# A helical minibinder on an ankyrin repeat protein

The starting design was a helical minibinder of 78 residues, lying against a largely helical face of an ankyrin repeat protein from Triparma. All structures and binding outcomes described here were computed predictions, and none was measured.

Target sequence: MYSYITSISPYKHLKGNKRQGKTPLHYAARYGRLEMCEFLKEQFGKVKSNDGTTAVMMACFGGSVECAECLWYDGCLDETNDYGCSLLHFAGLSKDVSIVRWLDSRPNVDWCKRQKGGHSSIDKAAIQGWREGIEVMWKGEEIDLTKTWKGGEEGRKWLVEKGLIVDDKDKDDKR

Starting binder sequence: SDSQDDSPAGERRFRRKVKAILAKHPDDPDKVLADLRELLKSASPKQKRAVPLYLGEWSAKLFSDEQFRELRRLLSAN

The predicted pose of the binder on its target:
């Protein structure tokens, strides 16, 4: 158990969380706590946070395949929160390839749908500097990650080779 | 204070009791469970249903699956 986390005043931390409208199920899903999800979904499974985020979105954010399976329902793939983020966008932020691969194997998954800010799930992975996630999600679509890639140079080289970003060397040649 | 008072004032008193247990044992889920066991002996069904909400993120971070199973047993008693 992480002593630093428990020593920073969990009581005060709990006070701040209530303004977001997150239920205990949202937190259980985020932290991959399957037995908690199984128990809490009867009471909280239909409750969205203040911004429309569902618990299954939080399971995808947390990278927990088993919680995502537990919380899955017909139509959840198409639901979005108030920012237009689907559970696929949350998986794009997860940096956990297991949830992305599991979702990719399901029918009707579209990693390229954009939320209200113009970001696809692939853009979310680029913002996280997460090449491995992009490799699973990207199926050759024409997409420009130049403004969203926040990873290191090794991943950037791969993205340039695939035509997903503009090489900075080209900028230097143009002066 | 009324142990099964489900009015708004009773709800606030019960929530404060749960929060006090957390404040007393912020690093020790077993001691939280021991205190909850005592508190819940006289709790109404509505009060019991509210406990996961009052524990919030703390329980998801700190309870093991076994510790959560114990909480579940306490909430299902009576």
């Amino acid at each position: 158990m992480y002593s630093y986390i428990t020593s920073i005043s969990p009581y005060k931390h709990l006070k701040g969380n209530k303004r977001q409208g997150k239920t205990p199920l949202h937190y259980a899903a985020r932290y991959g706590r399957l037995e908690m999800c199984e128990f809490l979904k009867e009471q909280f499974g239909k409750v969205k946070s203040n911004d429309g985020t569902t618990a299954v979105m939080m399971a995808c954010f947390g990278g927990s395949v088993e919680c995502a399976e537990c919380l899955w329902y017909d139509g959840c793939l198409d639901e979005t929160n108030d920012y237009g983020c689907s559970l696929l966008h949350f998986a794009g932020l997860s940096k956990d390839v297991s949830i992305v691969r599991w979702l990719d194997s399901r029918p009707n998954v579209d990693w390229c749908k954009r939320q209200k800010g113009g970001h696809s799930s692939i853009d979310k992975a680029a913002i996280q500097g997460w090449r491995e996630g992009i490799e699973v999600m990207w199926k050759g679509e024409e997409i420009d990650l130049t403004k969203t890639w926040k990873g290191g140079e090794e991943g950037r080289k791969w993205l340039v080779e695939k035509g997903l970003i503009v090489d900075d060397k080209d900028k230097d040649d143009k002066r | 204070s009324d142990s099964q008072d489900d009015s708004p004032a009773g709800e606030r008193r019960f929530r404060r009791k749960v929060k006090a247990i957390l404040a007393k044992h912020p690093d020790d889920p077993d001691k939280v469970l021991a205190d909850l066991r005592e508190l819940l002996k006289s709790a109404s069904p509505k009060q019991k249903r509210a406990v996961p909400l009052y524990l919030g993120e703390w329980s998801a971070k700190l309870f093991s699956d076994e510790q959560f199973r114990e909480l579940r047993r306490l909430l299902s008693a009576n």

From the binder's helix 4, P52 rested against target P24 and L40, and L53 against P24. In helix 5, E57, A60 and K61 covered target Y27 and Y31, while A60 and the loop residue F63 made backbone hydrogen bonds to target R33. Helix 6 placed F68, R72 and L75 around target F39, and its D65 and R69 formed salt bridges with target R33 and E35, respectively.

Every replacement was made in the binder, and each mutant was compared with its parent, the best design at that point.

## The contact with target Y27 and Y31

E57M replaced a glutamate that lay against target Y27 and Y31 and hydrogen-bonded to the latter. Against the target, the mutant was predicted to perform worse than the parent. Methionine still touched Y27 but lost Y31, and the binder shifted, parting its L75 from target F39. A nonpolar chain of similar length apparently could not stand in for a carboxylate, which is a good partner for a tyrosine hydroxyl.

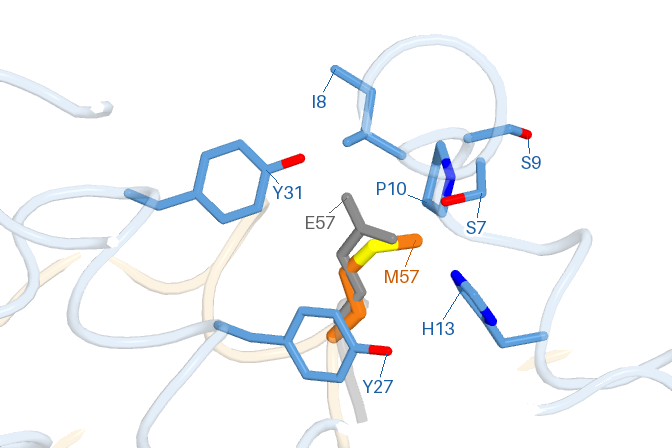
E57M near target Y27 and Y31, with the old side chain in gray, the new one in orange and target residues in blue. In every panel, a dashed line is a polar contact in that particular model; the text counts only contacts that most of the models share.

E57K reversed the charge of the same glutamate beside the two tyrosines. In silico, it was expected to lower affinity for the target. Lysine, like methionine, kept only Y27, and the binder again moved and lost the contact between L75 and target F39. The shared pattern suggested that the cost lay mainly in giving up the interaction with Y31.

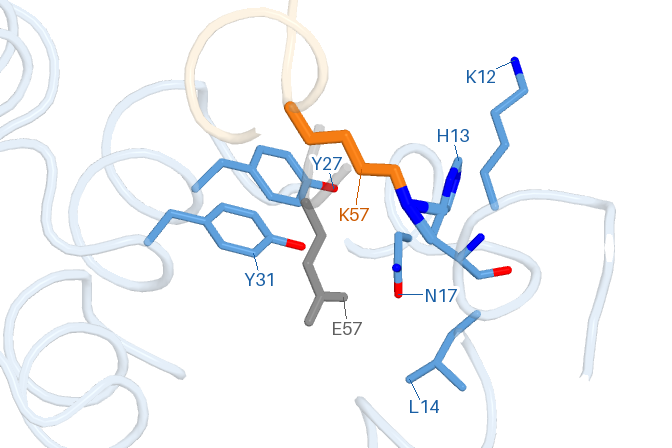
E57K with target L14, N17, Y27 and Y31.

## Around target P24, Y27 and F39

L53F put an aromatic ring in place of a leucine that touched target P24. Interaction with the target was predicted to be disfavoured. The phenylalanine still reached P24, but the binder settled differently and its F63 left target M36. The bulkier side chain may have been accommodated at the expense of packing elsewhere.

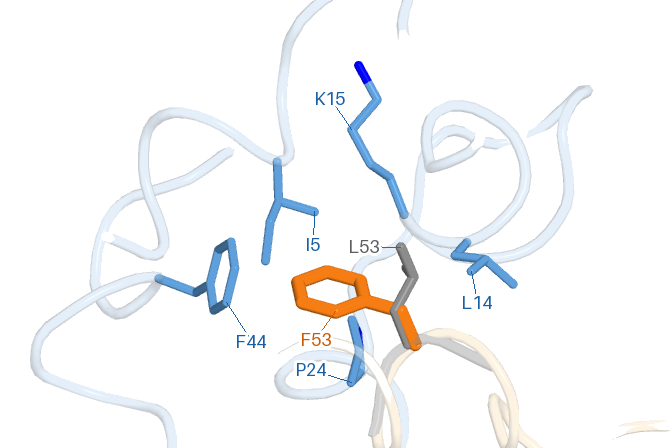
L53F near target L14, P24 and F44, with the parent superimposed on the mutant's pose.

L55D changed a helix 4 leucine that had no persistent contact with the target. With it applied, modelled binding was greatly reduced, and the binder could not be placed with confidence. No lost contact at this position explained the result. The leucine may have supported the binder's own fold, a role for which aspartate, charged and a poor helix former, is ill suited.

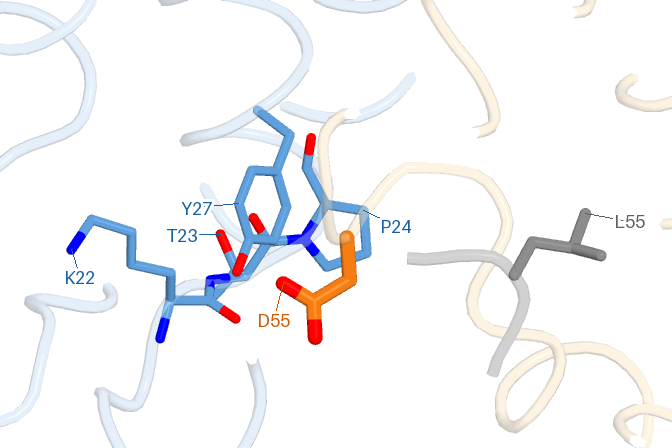
L55D overlaid on the parent's pose, near target K22, T23, P24 and Y27.

K19M/E57I combined a replacement in helix 2, where K19 had no regular partner on the target, with another of the glutamate facing target Y27 and Y31. With both in place, the binder appeared in the prediction to fall far short of the parent. No reliable binding mode emerged. Isoleucine could not have supplied the glutamate's hydrogen bond, in keeping with the earlier losses at position 57, but its effect could not be separated from that of K19M.

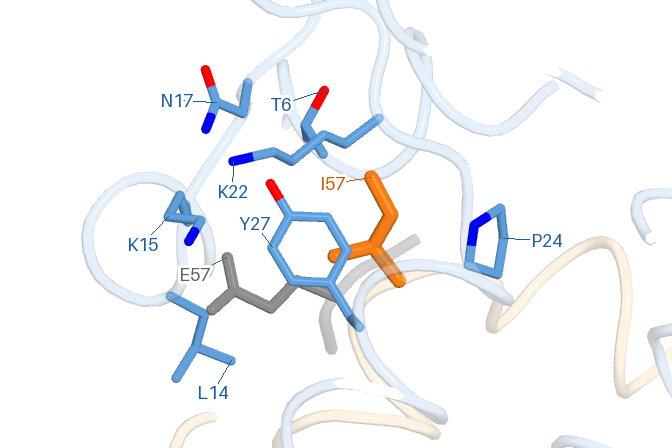
E57I with target L14, K22, P24 and Y27.

L75T shortened a helix 6 side chain that leaned on target F39. The mutant was computed to do worse against the target than the parent, and its placement was uncertain. Threonine is smaller, more polar and less comfortable in a helix than leucine, so it probably made a poorer cover for the aromatic ring. The starting design remained the parent.

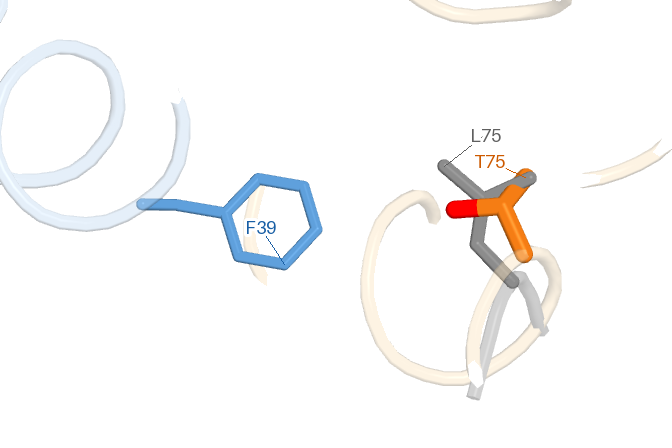
L75T beside target F39, with the mutant overlaid on the parent's pose.

## The start of binder helix 4

P45A/K46S altered neighbouring residues, neither of which touched the target consistently. In silico, the pair was expected to raise affinity, and this mutant became the parent. The new residues made no lasting contacts either, but the binder moved: L53 went from target P24 to G16, and A60 took over from F63 against target M36. Any benefit was probably indirect, perhaps arising from the shape of the helix start, and neither replacement could be credited alone.

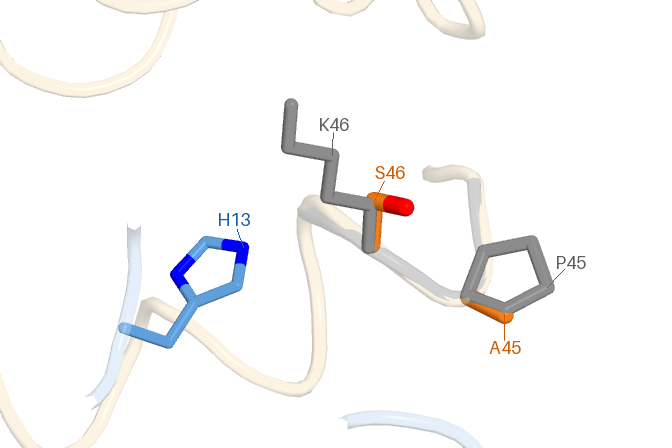
P45A/K46S near target H13, with the previous binder superimposed on the new pose.

R49L/K61R replaced an arginine that only grazed target Q43 and a lysine that lay along target Y31. In this mutant, interaction with the target was predicted to be less favourable. R61 kept the Y31 contact, whereas L49 found no stable partner. Binder D6 and L53 gained contacts with target P10 and P24, respectively, so the contacts offered no clear reason for the decline.

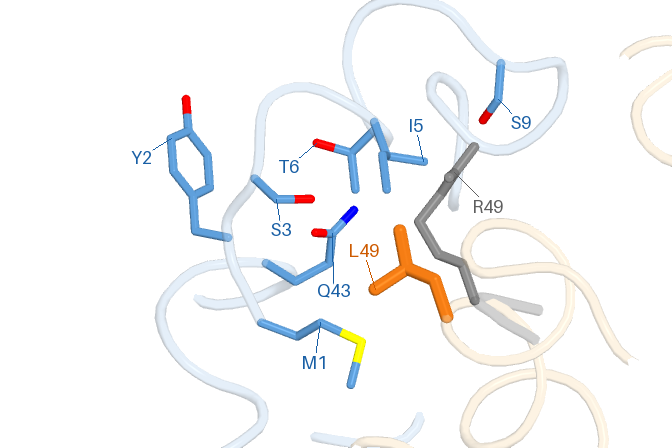
R49L with target Q43 and residues near the target's N terminus, including Y2 and I5.

## The turn beside target R33

A60V/D65L enlarged an alanine that touched target Y27 and M36 and made a backbone hydrogen bond to R33. It also removed an aspartate that, in this parent, sat near the like charge of target E35. With both replacements applied, predicted binding was sharply reduced. V60 kept the hydrogen bond and met target P24, Y27 and A28, while L65 lay against E35 and F39. The binder shifted, however, separating its P52 from target L40, L53 from G16 and R69 from E35. Either the branched valine or the new leucine could have displaced it, outweighing any relief of charge repulsion.

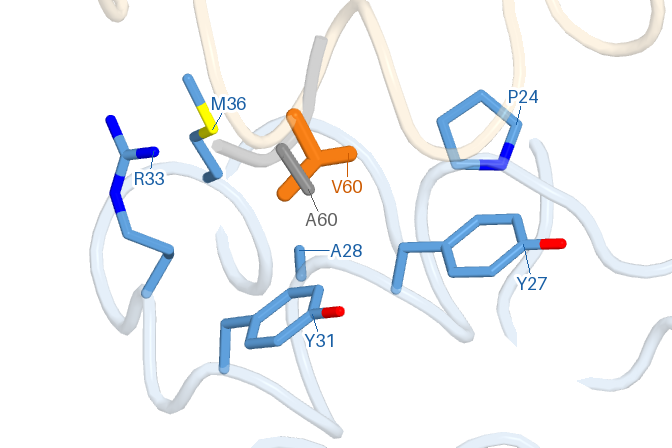
A60V among target P24, Y27, A28, Y31, R33 and M36.

F63M changed the loop residue whose remaining contact was a backbone hydrogen bond to target R33. With methionine in place, the binder was predicted to outbind the parent, and the replacement was carried forward with P45A/K46S. The hydrogen bond persisted, and binder A60 ceased to touch target M36. No new contact at position 63 accounted for the gain, although a flexible side chain may have suited the turn better than a rigid ring.

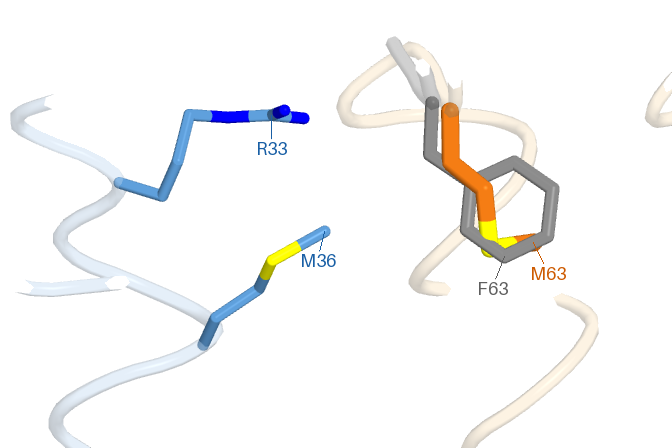
F63M beside target R33 and M36.

A60R/K61W introduced large side chains where the alanine met target Y27 and R33 and the lysine met Y31. Against the target, this mutant was predicted to perform far worse than the parent. It had no dependable docked position from which to read contacts. Crowding at position 60 was a plausible cause, and would also fit the valine mutant, but both mutants carried a second replacement that might have been responsible.

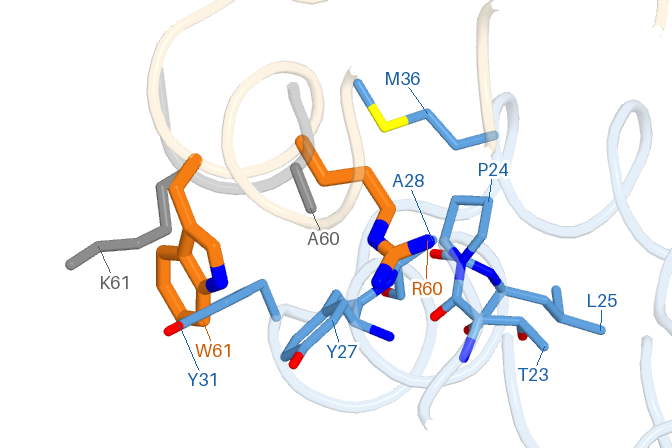
A60R/K61W overlaid on the parent's pose, near target P24, Y27, A28, Y31 and M36.

## The faces of binder helices 4 and 6

S46K restored the original lysine at a position where serine had by now come to rest on target Y11. In silico, it was expected to leave affinity about the same, and the parent kept its serine. Lysine made no sustained contact, and as the binder shifted, its E11 left target P10 and Y11 and its Q47 also left Y11. These peripheral contacts seemed to be worth little, and serine itself appeared dispensable in this background.

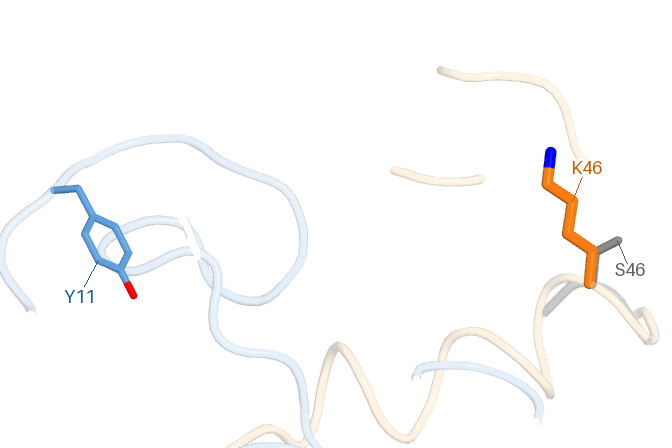
S46K beside target Y11.

P52N exchanged a proline seated against target P24 and L40 for a polar amide. Interaction with the target was computed to be disfavoured. Asparagine retained L40 but lost P24; elsewhere, binder L53 gained target F44 and E11 lost target P10. The compact, nonpolar proline ring probably matched this hydrophobic patch better than a side chain needing hydrogen-bond partners.

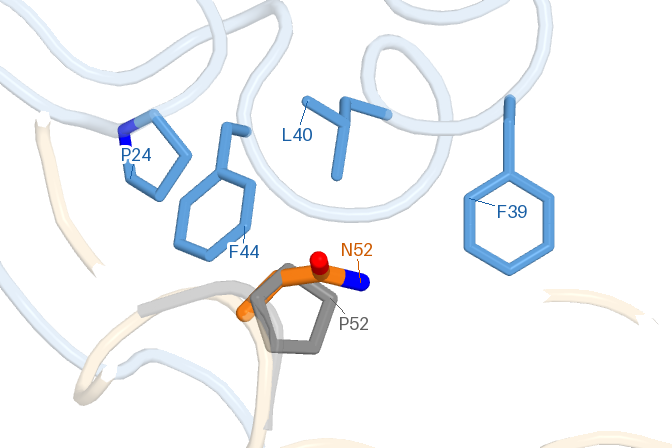
P52N with target P24, F39, L40 and F44.

F68M removed the helix 6 ring that lay across target E35, M36 and F39. With this replacement applied, modelled binding was much weaker. Methionine touched target R33 and M36 but reached neither E35 nor F39. Binder L53 regained target P24, while R49 lost a backbone hydrogen bond that it made to target Q43 in the parent. The exchange that had helped in the loop was thus costly here, probably because a broad, flat ring was needed to span the target helix and meet F39.

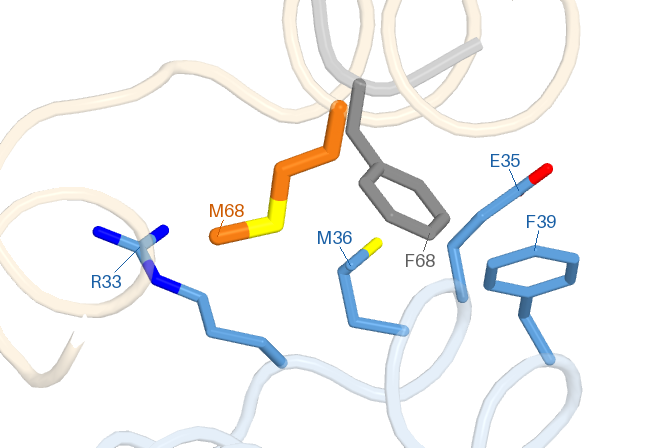
F68M with target R33, E35, M36 and F39.

Q47S/R49H replaced a glutamine in contact with target Y11 and the arginine that made the backbone hydrogen bond to target Q43. With the pair in place, the binder was predicted to underperform the parent by a wide margin. H49 touched target P10 instead of Q43, and target Y11 lost its contacts with binder positions 11, 46, 47 and 50. Because S46K had shed much of the Y11 contact without evident cost, and R49L had also been part of a poorer mutant, loss of the arginine was the likelier cause, though it was never tested alone.

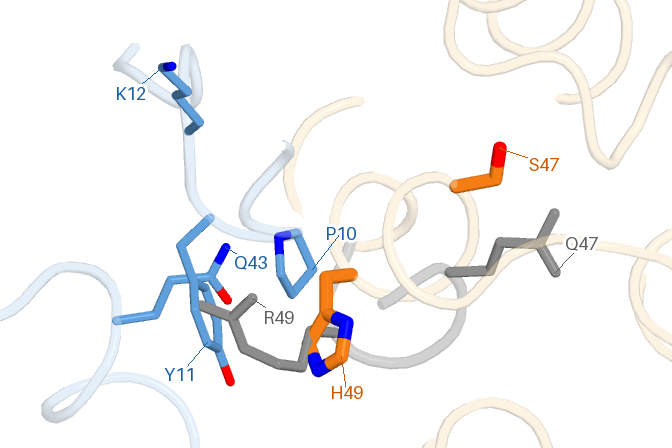
Q47S/R49H with target P10, Y11, K12 and Q43.

## Around target M36

S59M lengthened a helix 5 serine that only brushed target R33 and M36. Against the target, the mutant was predicted to perform better than the parent, and it became the new parent. M59 settled against M36 with no other evident change in contacts. The longer, pliable side chain probably filled nonpolar space that serine could not reach, without disturbing its neighbours.

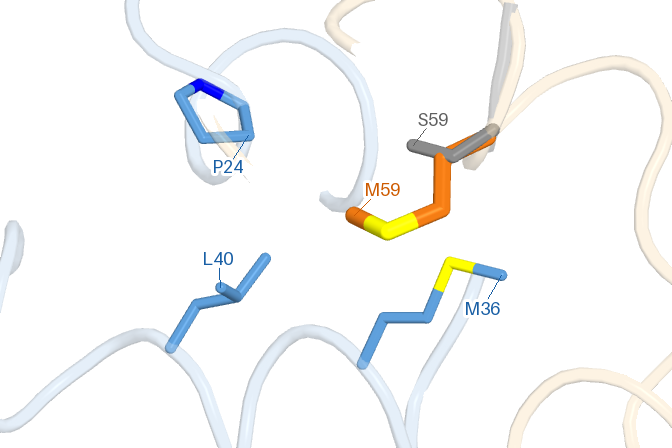
S59M with target P24, M36 and L40.

S46W/M63Y placed aromatic rings at the serine touching target Y11 and at the methionine whose backbone bonded to target R33. In this mutant, interaction with the target was predicted to be disfavoured. W46 formed no stable contact, while Y63 preserved the hydrogen bond. A penalty for returning a ring to position 63 would agree with the gain from F63M, but the tryptophan could also have contributed.

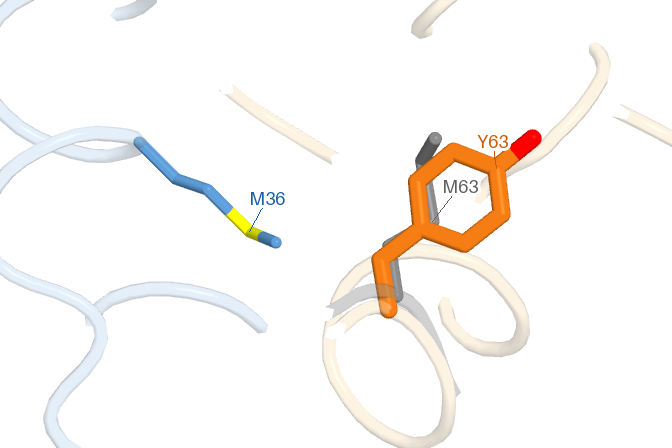
M63Y beside target M36.

## The assembled interface

The best design carried P45A/K46S/S59M/F63M. It was predicted to bind far better than the starting design, and its interface was modelled with confidence.

Final binder sequence: SDSQDDSPAGERRFRRKVKAILAKHPDDPDKVLADLRELLKSASASQKRAVPLYLGEWMAKLMSDEQFRELRRLLSAN

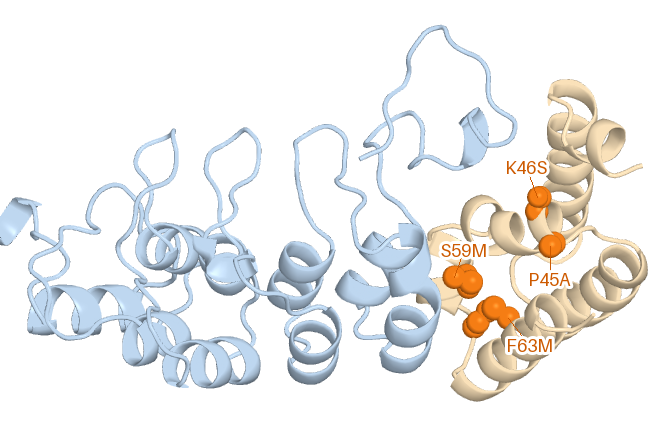
The final complex, with the target in pale blue, the binder in pale orange and the side chains that differ from the start as orange spheres.

The predictions favoured a binder that covered the target's nonpolar P24, M36, F39 and L40 with side chains of matching shape: a compact proline at 52, a flexible methionine at 59, an aromatic ring at 68 and a leucine at 75. Around these they favoured a glutamate at 57 to hydrogen-bond with target Y31. The best design also kept backbone hydrogen bonds from positions 60 and 63 to target R33, and salt bridges from D65 and R69 to target R33 and E35. Leucine was preferred to phenylalanine at 53, as was methionine at 63. A small residue at 60 and an arginine at 49 seemed worth keeping, although that evidence came only from paired replacements.

The changes to avoid, by the same predictions, were removing the carboxylate at 57 or the ring at 68, making positions 52 or 75 polar, adding bulk at 60 and 61 together, and putting aspartate in place of L55, which appeared to matter even without a lasting contact with the target.